The target was a bacterial NAD-dependent epimerase/dehydratase family protein, possibly a single domain of it: MSRILVTGATGKLGKTVIETLLKKMPANQIVALVRDEAKAADFKAKGVDIRFGDYDDRSSLDRAMQGAEKVLLISGGNAKNGLEQHQNVVDAAKQAGVKCMAYTSRCLKDRNTLGL

The starting binder was an antibody Fv: VH: EVKLHQSGAELVNPGASVKISCKAPGYSIRNPRFEWVKQRPGHGLEWIGEINPNSGRTNYNEKFKDKATFTADTSSNTAYMQLSSLTSDDSAVYYCAKNDIRYWGQGTTVTVSS VL: DIELTQSPSSMYASLGERVTITCKASQDIDDDLNWFQQKPGKSPKTLIYHADLLLDGVPSRFSGSGSGQDYSLIISSLEFEDMGIYYCLQGYSQPYTFGGGTKLELK

Predicted starting complex, target first:
Amino acid sequence: MSRILVTGATGKLGKTVIETLLKKMPANQIVALVRDEAKAADFKAKGVDIRFGDYDDRSSLDRAMQGAEKVLLISGGNAKNGLEQHQNVVDAAKQAGVKCMAYTSRCLKDRNTLGL
Amino acid sequence: EVKLHQSGAELVNPGASVKISCKAPGYSIRNPRFEWVKQRPGHGLEWIGEINPNSGRTNYNEKFKDKATFTADTSSNTAYMQLSSLTSDDSAVYYCAKNDIRYWGQGTTVTVSS
Amino acid sequence: DIELTQSPSSMYASLGERVTITCKASQDIDDDLNWFQQKPGKSPKTLIYHADLLLDGVPSRFSGSGSGQDYSLIISSLEFEDMGIYYCLQGYSQPYTFGGGTKLELK
């Protein structure tokens, strides 16, 4: 029913999240945001919607967010510009009309700041 | 398979500048970024930085921010790196690479005369 | 900056031998590790990306393993054309950094 977009989908946590979602919902309702589509071939074979997005490239994120209703932002934690990258994701989600956004490494209070 | 073609070798004087080109094929790699790498005997391989030609965004290794300048031409699918104020330390082989340094150009040797 | 430490720095091996080269990162790099080979006077050739994914056209005797901070390149049965220098590269955090290399020579 809902289209859920998962960032960081090729990292350890992102893979675990997508594997868990596949047990609970149809694959075609899951969007994996990846910087390299080849790294997500297993998920593509399972019917997950694989989309390219570069966190430093806002237009790539705007394209990737089309049709997403919910976004799960998985924080990498180690990049010096990680806050800017996460802000780009939040801004693209807002532009696309995403209704709900959650963070895996942060308090869910951030949902209130998105105005969803 | 991505084949990257770089401009030819350069022999230049100290204090001069040089501009290296890197042309990618016109067909699809979704990730538009070009990466630049320096290789010098005794100093290993060093990432210089990257440019996204579509957004114009650049990211430089701090070591090279005052040495290298990236530009690109999206219509020709070509990236450029200019090296300024050349010294003997800049003598090296310079590579362009794509797809997060998965596909490599053939390299461009820059020799700074003494 | 993330430091990559390769071991060994050089080695000798016989044809048909199983070869293992290691790369240790100074922090968790979430499998964002490439392996490439360089022969004298040639440009690098990527073998493995994302720790264990084989690039198209690379012989199946090459494989990668590892996670977190510890990664390995494995050649299951050494062939003559496998001589050269092997490097690891992390693309997890900028600046991207390279291992010091492992020179592989015929015994």
């Amino acid at each position: 029913m809902s289209r859920i977009l998962v960032t960081g989908a090729t990292g350890k946590l992102g893979k675990t999240v997508i594997e868990t979602l596949l047990k609970k919902m149809p694959a075609n309702q899951i969007v994996a945001l990846v910087r390299d589509e080849a790294k997500a071939a297993d998920f593509k074979a399972k019917g997950v919607d694989i989309r390219f997005g570069d966190y430093d490239d806002r237009s790539s994120l705007d394209r990737a967010m089309q049709g997403a209703e919910k976004v799960l932002l998985i924080s990498g934690g180690n990049a010096k510009n990680g806050l800017e990258q996460h802000q780009n994701v939040v801004d693209a989600a807002k532009q696309a009309g995403v209704k709900c956004m959650a963070y895996t490494s942060r308090c869910l209070k951030d949902r209130n700041t998105l105005g969803l | 398979e991505v084949k990257l073609h770089q401009s030819g070798a350069e022999l230049v004087n100290p204090g001069a500048s040089v501009k290296i080109s890197c042309k990618a094929p016109g067909y699809s790699i979704r990730n538009p970024r070009f990466e630049w790498v320096k290789q010098r005997p005794g100093h290993g391989l060093e990432w210089i930085g990257e440019i996204n030609p579509n957004s114009g965004r650049t990211n430089y290794n701090e070591k090279f921010k005052d040495k290298a300048t990236f530009t690109a031409d999206t219509s020709s699918n070509t990236a450029y790196m200019q090296l300024s104020s050349l010294t003997s330390d800049d003598s090296a082989v310079y590579y362009c690479a794509k797809n997060d340094i998965r596909y490599w150009g053939q390299g461009t040797t820059v020799t700074v005369s003494s | 900056d993330i430091e990559l430490t390769q071991s060994p720095s050089s080695m000798y091996a016989s044809l048909g031998e199983r070869v293992t080269i290691t790369c240790k990162a100074s922090q968790d790099i979430d499998d964002d590790l490439n392996w490439f080979q360089q022969k004298p006077g040639k440009s690098p050739k990527t073998l493995i990306y994302h720790a264990d994914l084989l690039l198209d056209g690379v012989p199946s005797r090459f494989s990668g393993s590892g996670s977190g901070q510890d990664y390995s390149l494995i050649i299951s049965s050494l062939e003559f054309e496998d001589m050269g220098i092997y490097y690891c590269l992390q693309g997890y955090s900028q600046p991207y950094t390279f291992g010091g290399g492992t020179k592989l020579e015929l015994k």

The site was largely charged. It included target loop residues Arg35, Asp36, Asp54, Asp56 and Asp57, helical residues Lys12, Glu37, Lys39 and Asp42, a strand bearing Phe52, and the loop from Gly76 to Lys80. Binder residues are marked VH or VL and numbered sequentially along each chain; unmarked residues belong to the target. All structures and binding outcomes were predictions, untested by experiment.

The first candidate changed VL tyrosine 92 to lysine and scored below the starting design. In CDR-L3, the tyrosine had rested against Asn78 and hydrogen-bonded to the Gly76 backbone. The variant could not be placed reliably, so loss of that ring packing was only a possible explanation.

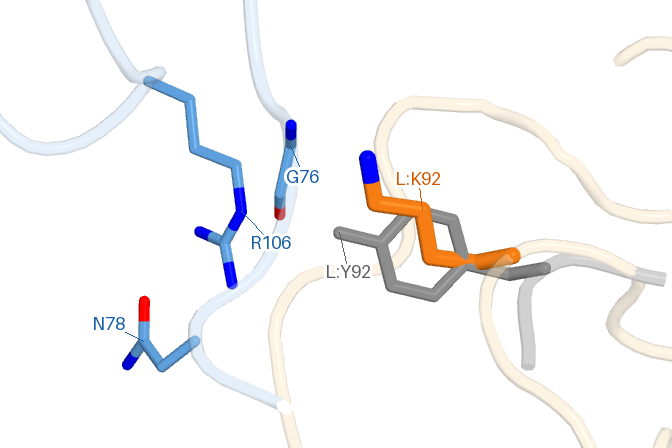
VL tyrosine 92 to lysine, with the old side chain gray, the new one orange, and target Gly76, Asn78 and Arg106 blue. The close-ups each come from a single predicted structure, whose polar contacts are dashed; some don't hold up in repeat predictions, and the text doesn't count them.

Changing VH arginines 30 and 57 to lysine left the prediction about level and was not kept. VH Lys30 preserved the salt bridge to Glu37 but lost Phe52, while VH Lys57 still lay against Asp56 but no longer paired with it or Glu84. New contacts elsewhere, with Asn81 and Arg106, may have compensated.

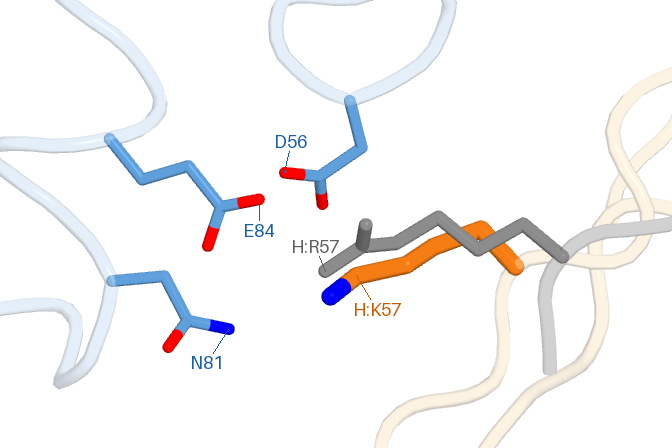
VH arginine 57 to lysine, beside target Asp56, Asn81 and Glu84.

The substitution of VH serine 55 to tyrosine was computed to be highly unfavorable. This CDR-H2 serine had only grazed Asp57. A large ring may not have fitted there, although no dependable model of the complex emerged to show it.

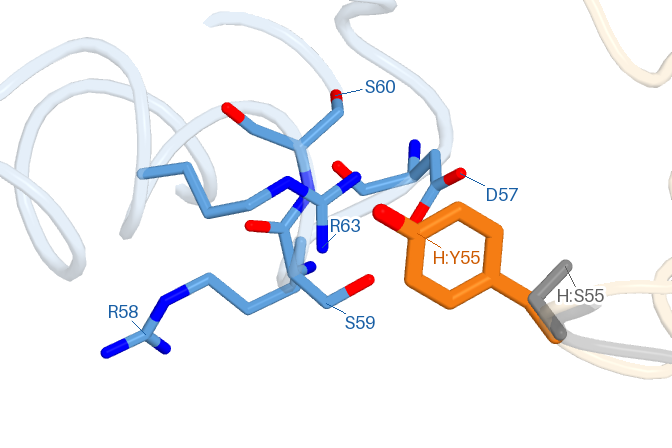
VH serine 55 to tyrosine, overlaid on the earlier pose near target Asp57, Arg58 and Arg63.

With VL glycine 91 changed to aspartate, the modelled interface improved. The CDR-L3 glycine had made no lasting contact, whereas the aspartate formed a salt bridge with Lys39. Offering this lysine another carboxylate probably explained the gain, and the candidate became the running best.

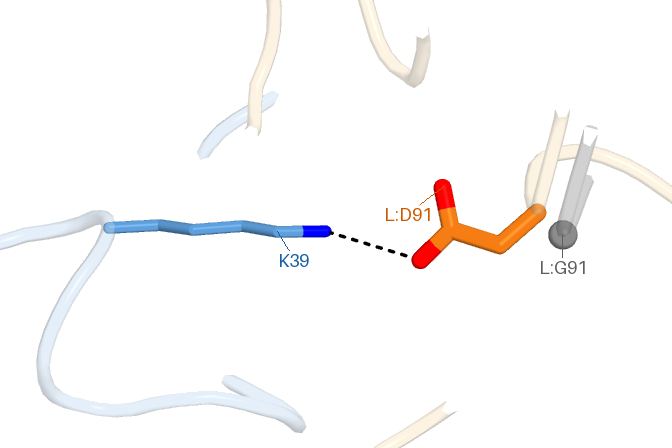
VL glycine 91 to aspartate, with target Lys39.

A candidate combining VH asparagine 99 to phenylalanine with VH arginine 102 to glutamate scored far below the running best. In CDR-H3, the asparagine had lacked a steady partner, and the arginine had paired with Asp36 despite lying near Lys39. Charge reversal beside Asp36 or added bulk could have been responsible, but the binding geometry was uncertain and neither substitution was tested alone.

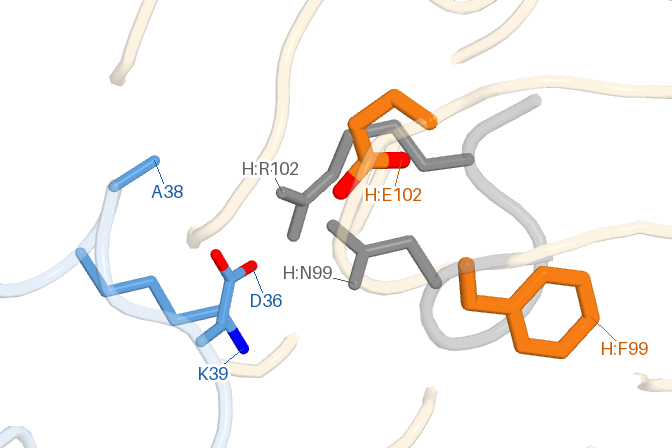
VH asparagine 99 to phenylalanine and arginine 102 to glutamate, near target Asp36, Ala38 and Lys39.

Pairing VH asparagine 31 to isoleucine with VL aspartate 31 to serine was computed to be roughly neutral. The isoleucine kept the contact with Phe52 and added Asp36, while the serine gave up a salt bridge to Lys12. Gain and loss may have cancelled, and neither substitution was retained.

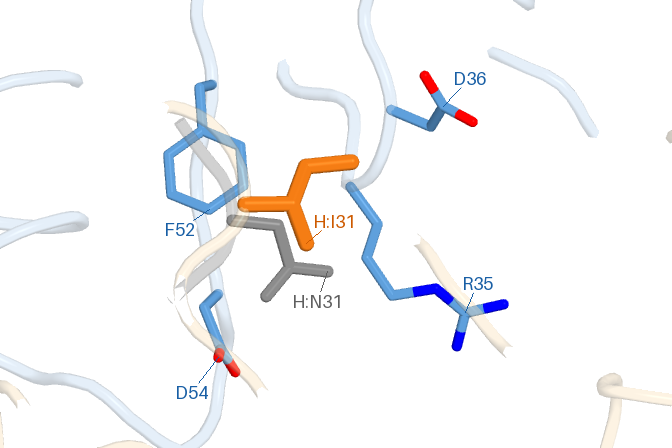
VH asparagine 31 to isoleucine, among target Arg35, Asp36, Phe52 and Asp54.

When VH asparagine 54 was changed to leucine, the modelled interface deteriorated. The asparagine had brushed Asp57; the leucine found no stable partner, and VH Asn31 lost its packing against Phe52. A hydrophobic side chain seemed poorly suited to this polar edge.

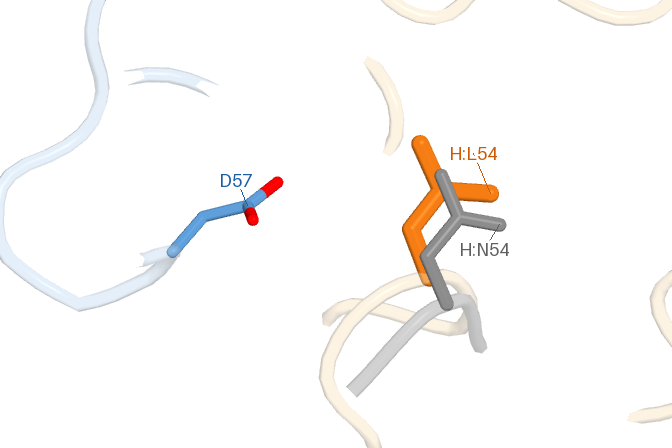
VH asparagine 54 to leucine, near target Asp57.

The candidate changing VL aspartate 30 to glutamate was predicted to bind worse. The longer CDR-L1 side chain kept a hydrogen bond to the Lys12 backbone, but traded Gly11 packing and the Lys12 salt bridge for a bridge to Arg106. VL His50 also lost its bond to the Thr10 backbone. With charge unchanged, length appeared to matter.

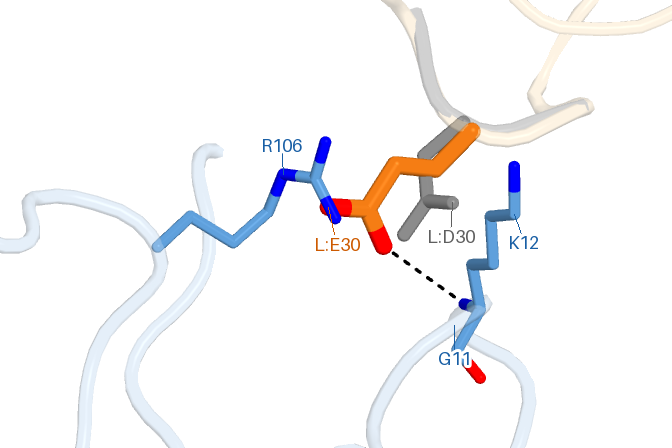
VL aspartate 30 to glutamate, with target Gly11, Lys12 and Arg106.

Together, VH arginine 57 to tyrosine and VL leucine 53 to isoleucine scored far below the running best. The arginine had lain against Asp56 and paired with Glu84, while the leucine had only skimmed Ala38 and Lys39. Removing a cation from an acidic patch was a plausible cause, but the paired change gave no trustworthy structure and could not establish it.

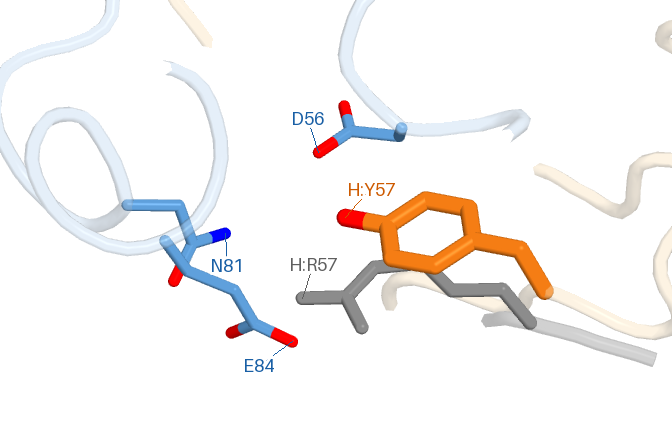
VH arginine 57 to tyrosine, near target Asp56, Asn81 and Glu84.

Changing VL leucine 53 to lysine scored about level with the running best, which stayed in place. The CDR-L2 lysine replaced slight contacts at Ala38 and Lys39 with a salt bridge to Asp42. Such a pair may do little more than repay the cost of removing water from its charges.

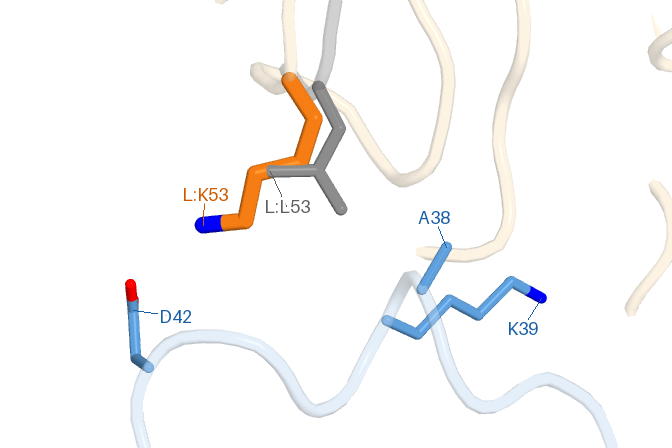
VL leucine 53 to lysine, beside target Ala38, Lys39 and Asp42.

The next candidate combined VH aspartate 100 to histidine with VL leucine 53 to lysine and was predicted to bind better. In place of a salt bridge to Arg35, the CDR-H3 histidine hydrogen-bonded to that residue's backbone and packed against both Arg35 and Asp36. The lysine again reached Asp42. Because it had been neutral alone, the histidine probably supplied the gain, by itself or in concert with it. Both entered the running best.

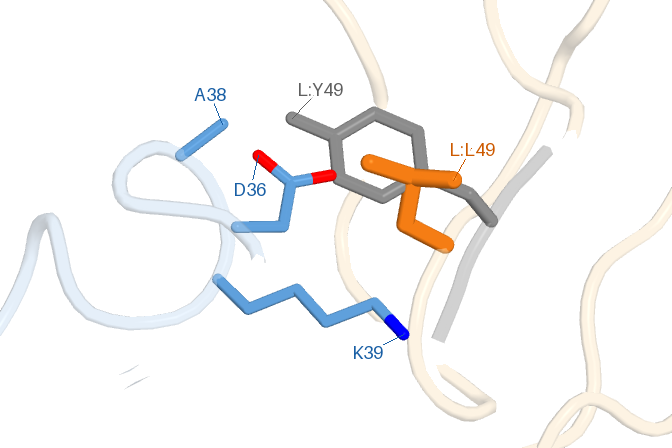
VL tyrosine 49 to leucine, near target Asp36, Ala38 and Lys39.

That combination had been preceded by a candidate changing VH asparagine 54 to glutamine and VL tyrosine 49 to leucine, which scored below the running best of the time and was dropped. The glutamine only grazed Asp57, as the asparagine had, along with Arg63. The framework leucine kept the tyrosine's contact with Lys39 but lost Ala38. Reduced packing may have mattered, though the two effects were not separated.

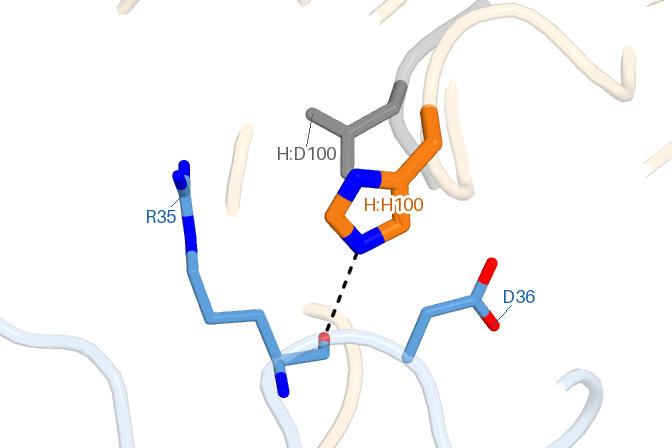
VH aspartate 100 to histidine, with target Arg35 and Asp36.

With VH arginine 33 changed to tyrosine and VL glutamine 94 to tyrosine, the modelled interface improved. The arginine had paired with Asp54 and Asp56 but sat near the like-charged Arg35. VH Tyr33 hydrogen-bonded to Arg35 and Asp54 and packed against both, as well as Phe52. VL Tyr94 replaced a glancing contact at Asn78 with a hydrogen bond to Arg35 and packing against Lys80, and VH Glu50 gained a salt bridge to Arg35. Surrounding this arginine with partners instead of a competing charge probably helped. Both substitutions were carried forward, their separate contributions unknown.

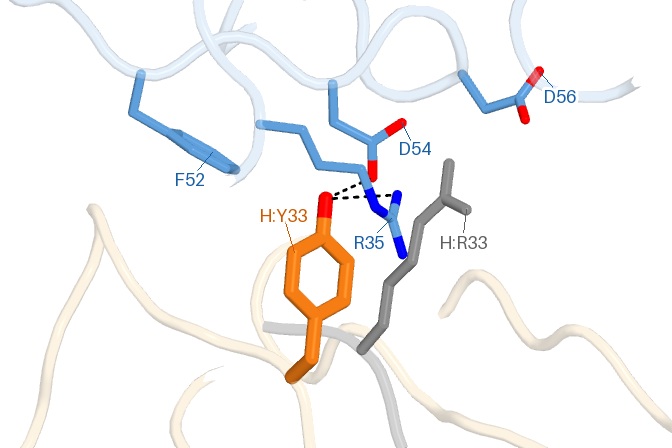
VH arginine 33 to tyrosine, among target Arg35, Phe52, Asp54 and Asp56.

The substitution of VL tyrosine 96 to threonine left the prediction essentially unchanged and was not kept. Threonine retained the hydrogen bond to Lys80 but not that to Arg35, while nearby bonds to the Asn78 loop rearranged. The ring appeared dispensable, perhaps because Arg35 had other partners.

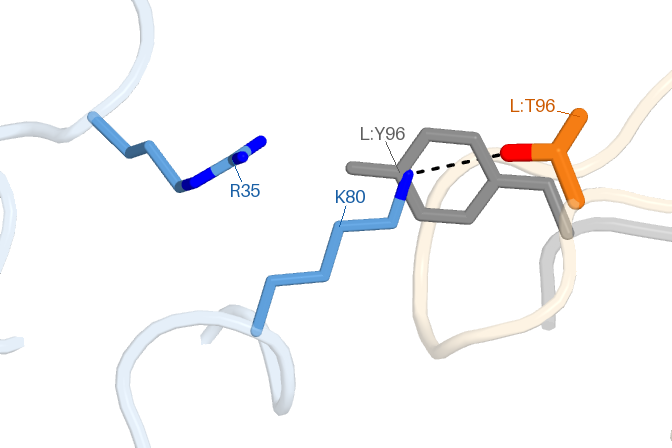
VL tyrosine 96 to threonine, with target Arg35 and Lys80.

A candidate with VH arginine 30 to tryptophan and VH serine 55 to leucine was predicted to bind far worse. Tryptophan still lay against Glu37 and Phe52 but lost the Glu37 salt bridge and a hydrogen bond to the Ile50 backbone. Leucine touched Asp57 as serine had, while VH Tyr33 lost its bond to Arg35 and its packing against Phe52. Either bulky replacement might have disturbed the neighboring contacts.

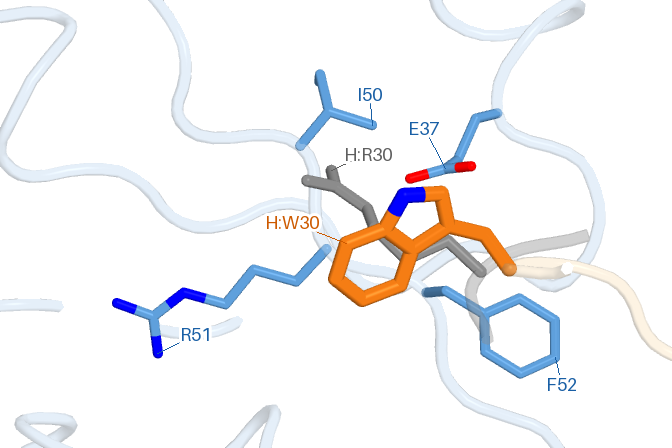
VH arginine 30 to tryptophan, beside target Glu37, Ile50, Arg51 and Phe52.

Changing VH glutamate 50 to asparagine and VL tyrosine 94 to phenylalanine made the modelled interface deteriorate sharply. The asparagine lost the salt bridge to Arg35. The phenylalanine, lacking a hydroxyl, lost the hydrogen bond to Arg35, left Lys80 and merely brushed Asn78. VH Tyr33 also lost contact with Arg35 and Phe52, suggesting an interdependent network.

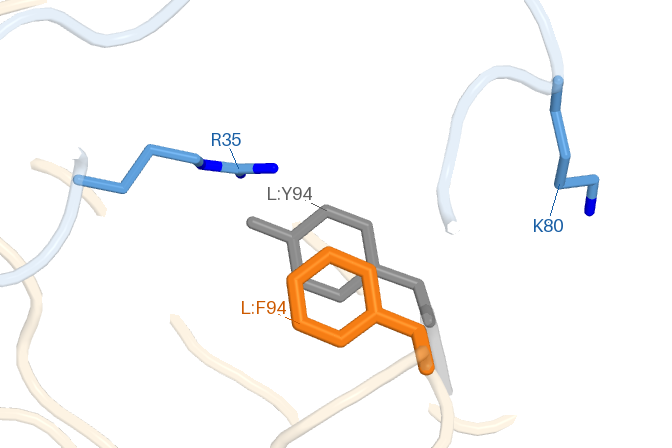
VL tyrosine 94 to phenylalanine, near target Arg35 and Lys80.

The overall best design carried VH Tyr33 and His100 with VL Lys53, Asp91 and Tyr94. It scored far above the start, with a confidently predicted interface: VH: EVKLHQSGAELVNPGASVKISCKAPGYSIRNPYFEWVKQRPGHGLEWIGEINPNSGRTNYNEKFKDKATFTADTSSNTAYMQLSSLTSDDSAVYYCAKNHIRYWGQGTTVTVSS VL: DIELTQSPSSMYASLGERVTITCKASQDIDDDLNWFQQKPGKSPKTLIYHADKLLDGVPSRFSGSGSGQDYSLIISSLEFEDMGIYYCLQDYSYPYTFGGGTKLELK

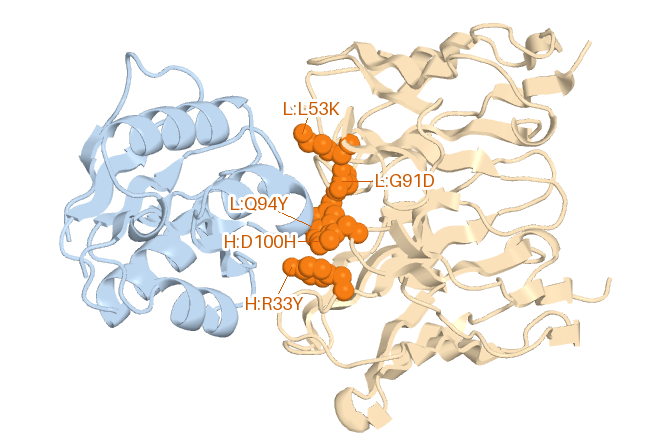
The final complex, with the target pale blue, the binder pale orange and the substituted side chains as orange spheres.

The predictions favored a binder that surrounded Arg35 with hydrogen-bonding rings at VH 33, VH 100 and VL 94 and a carboxylate at VH 50. They also favored an aspartate at VL 91 for Lys39, a short acidic side chain at VL 30 beside Gly11 and Lys12, and tyrosine at VL 92 against the Asn78 loop. Arginines at VH 30, 57 and 102 met the target's acidic residues, with lysine tolerated at the first two. Lysine at VL 53 offered little alone, and VL 96 accepted threonine.

The predictions disfavored bulk at VH 55 and leucine at VH 54. On the less direct evidence of paired substitutions, they also argued against removing those VH positive charges, shrinking VL Tyr49, or stripping Arg35 of its partners at VH 50 and VL 94.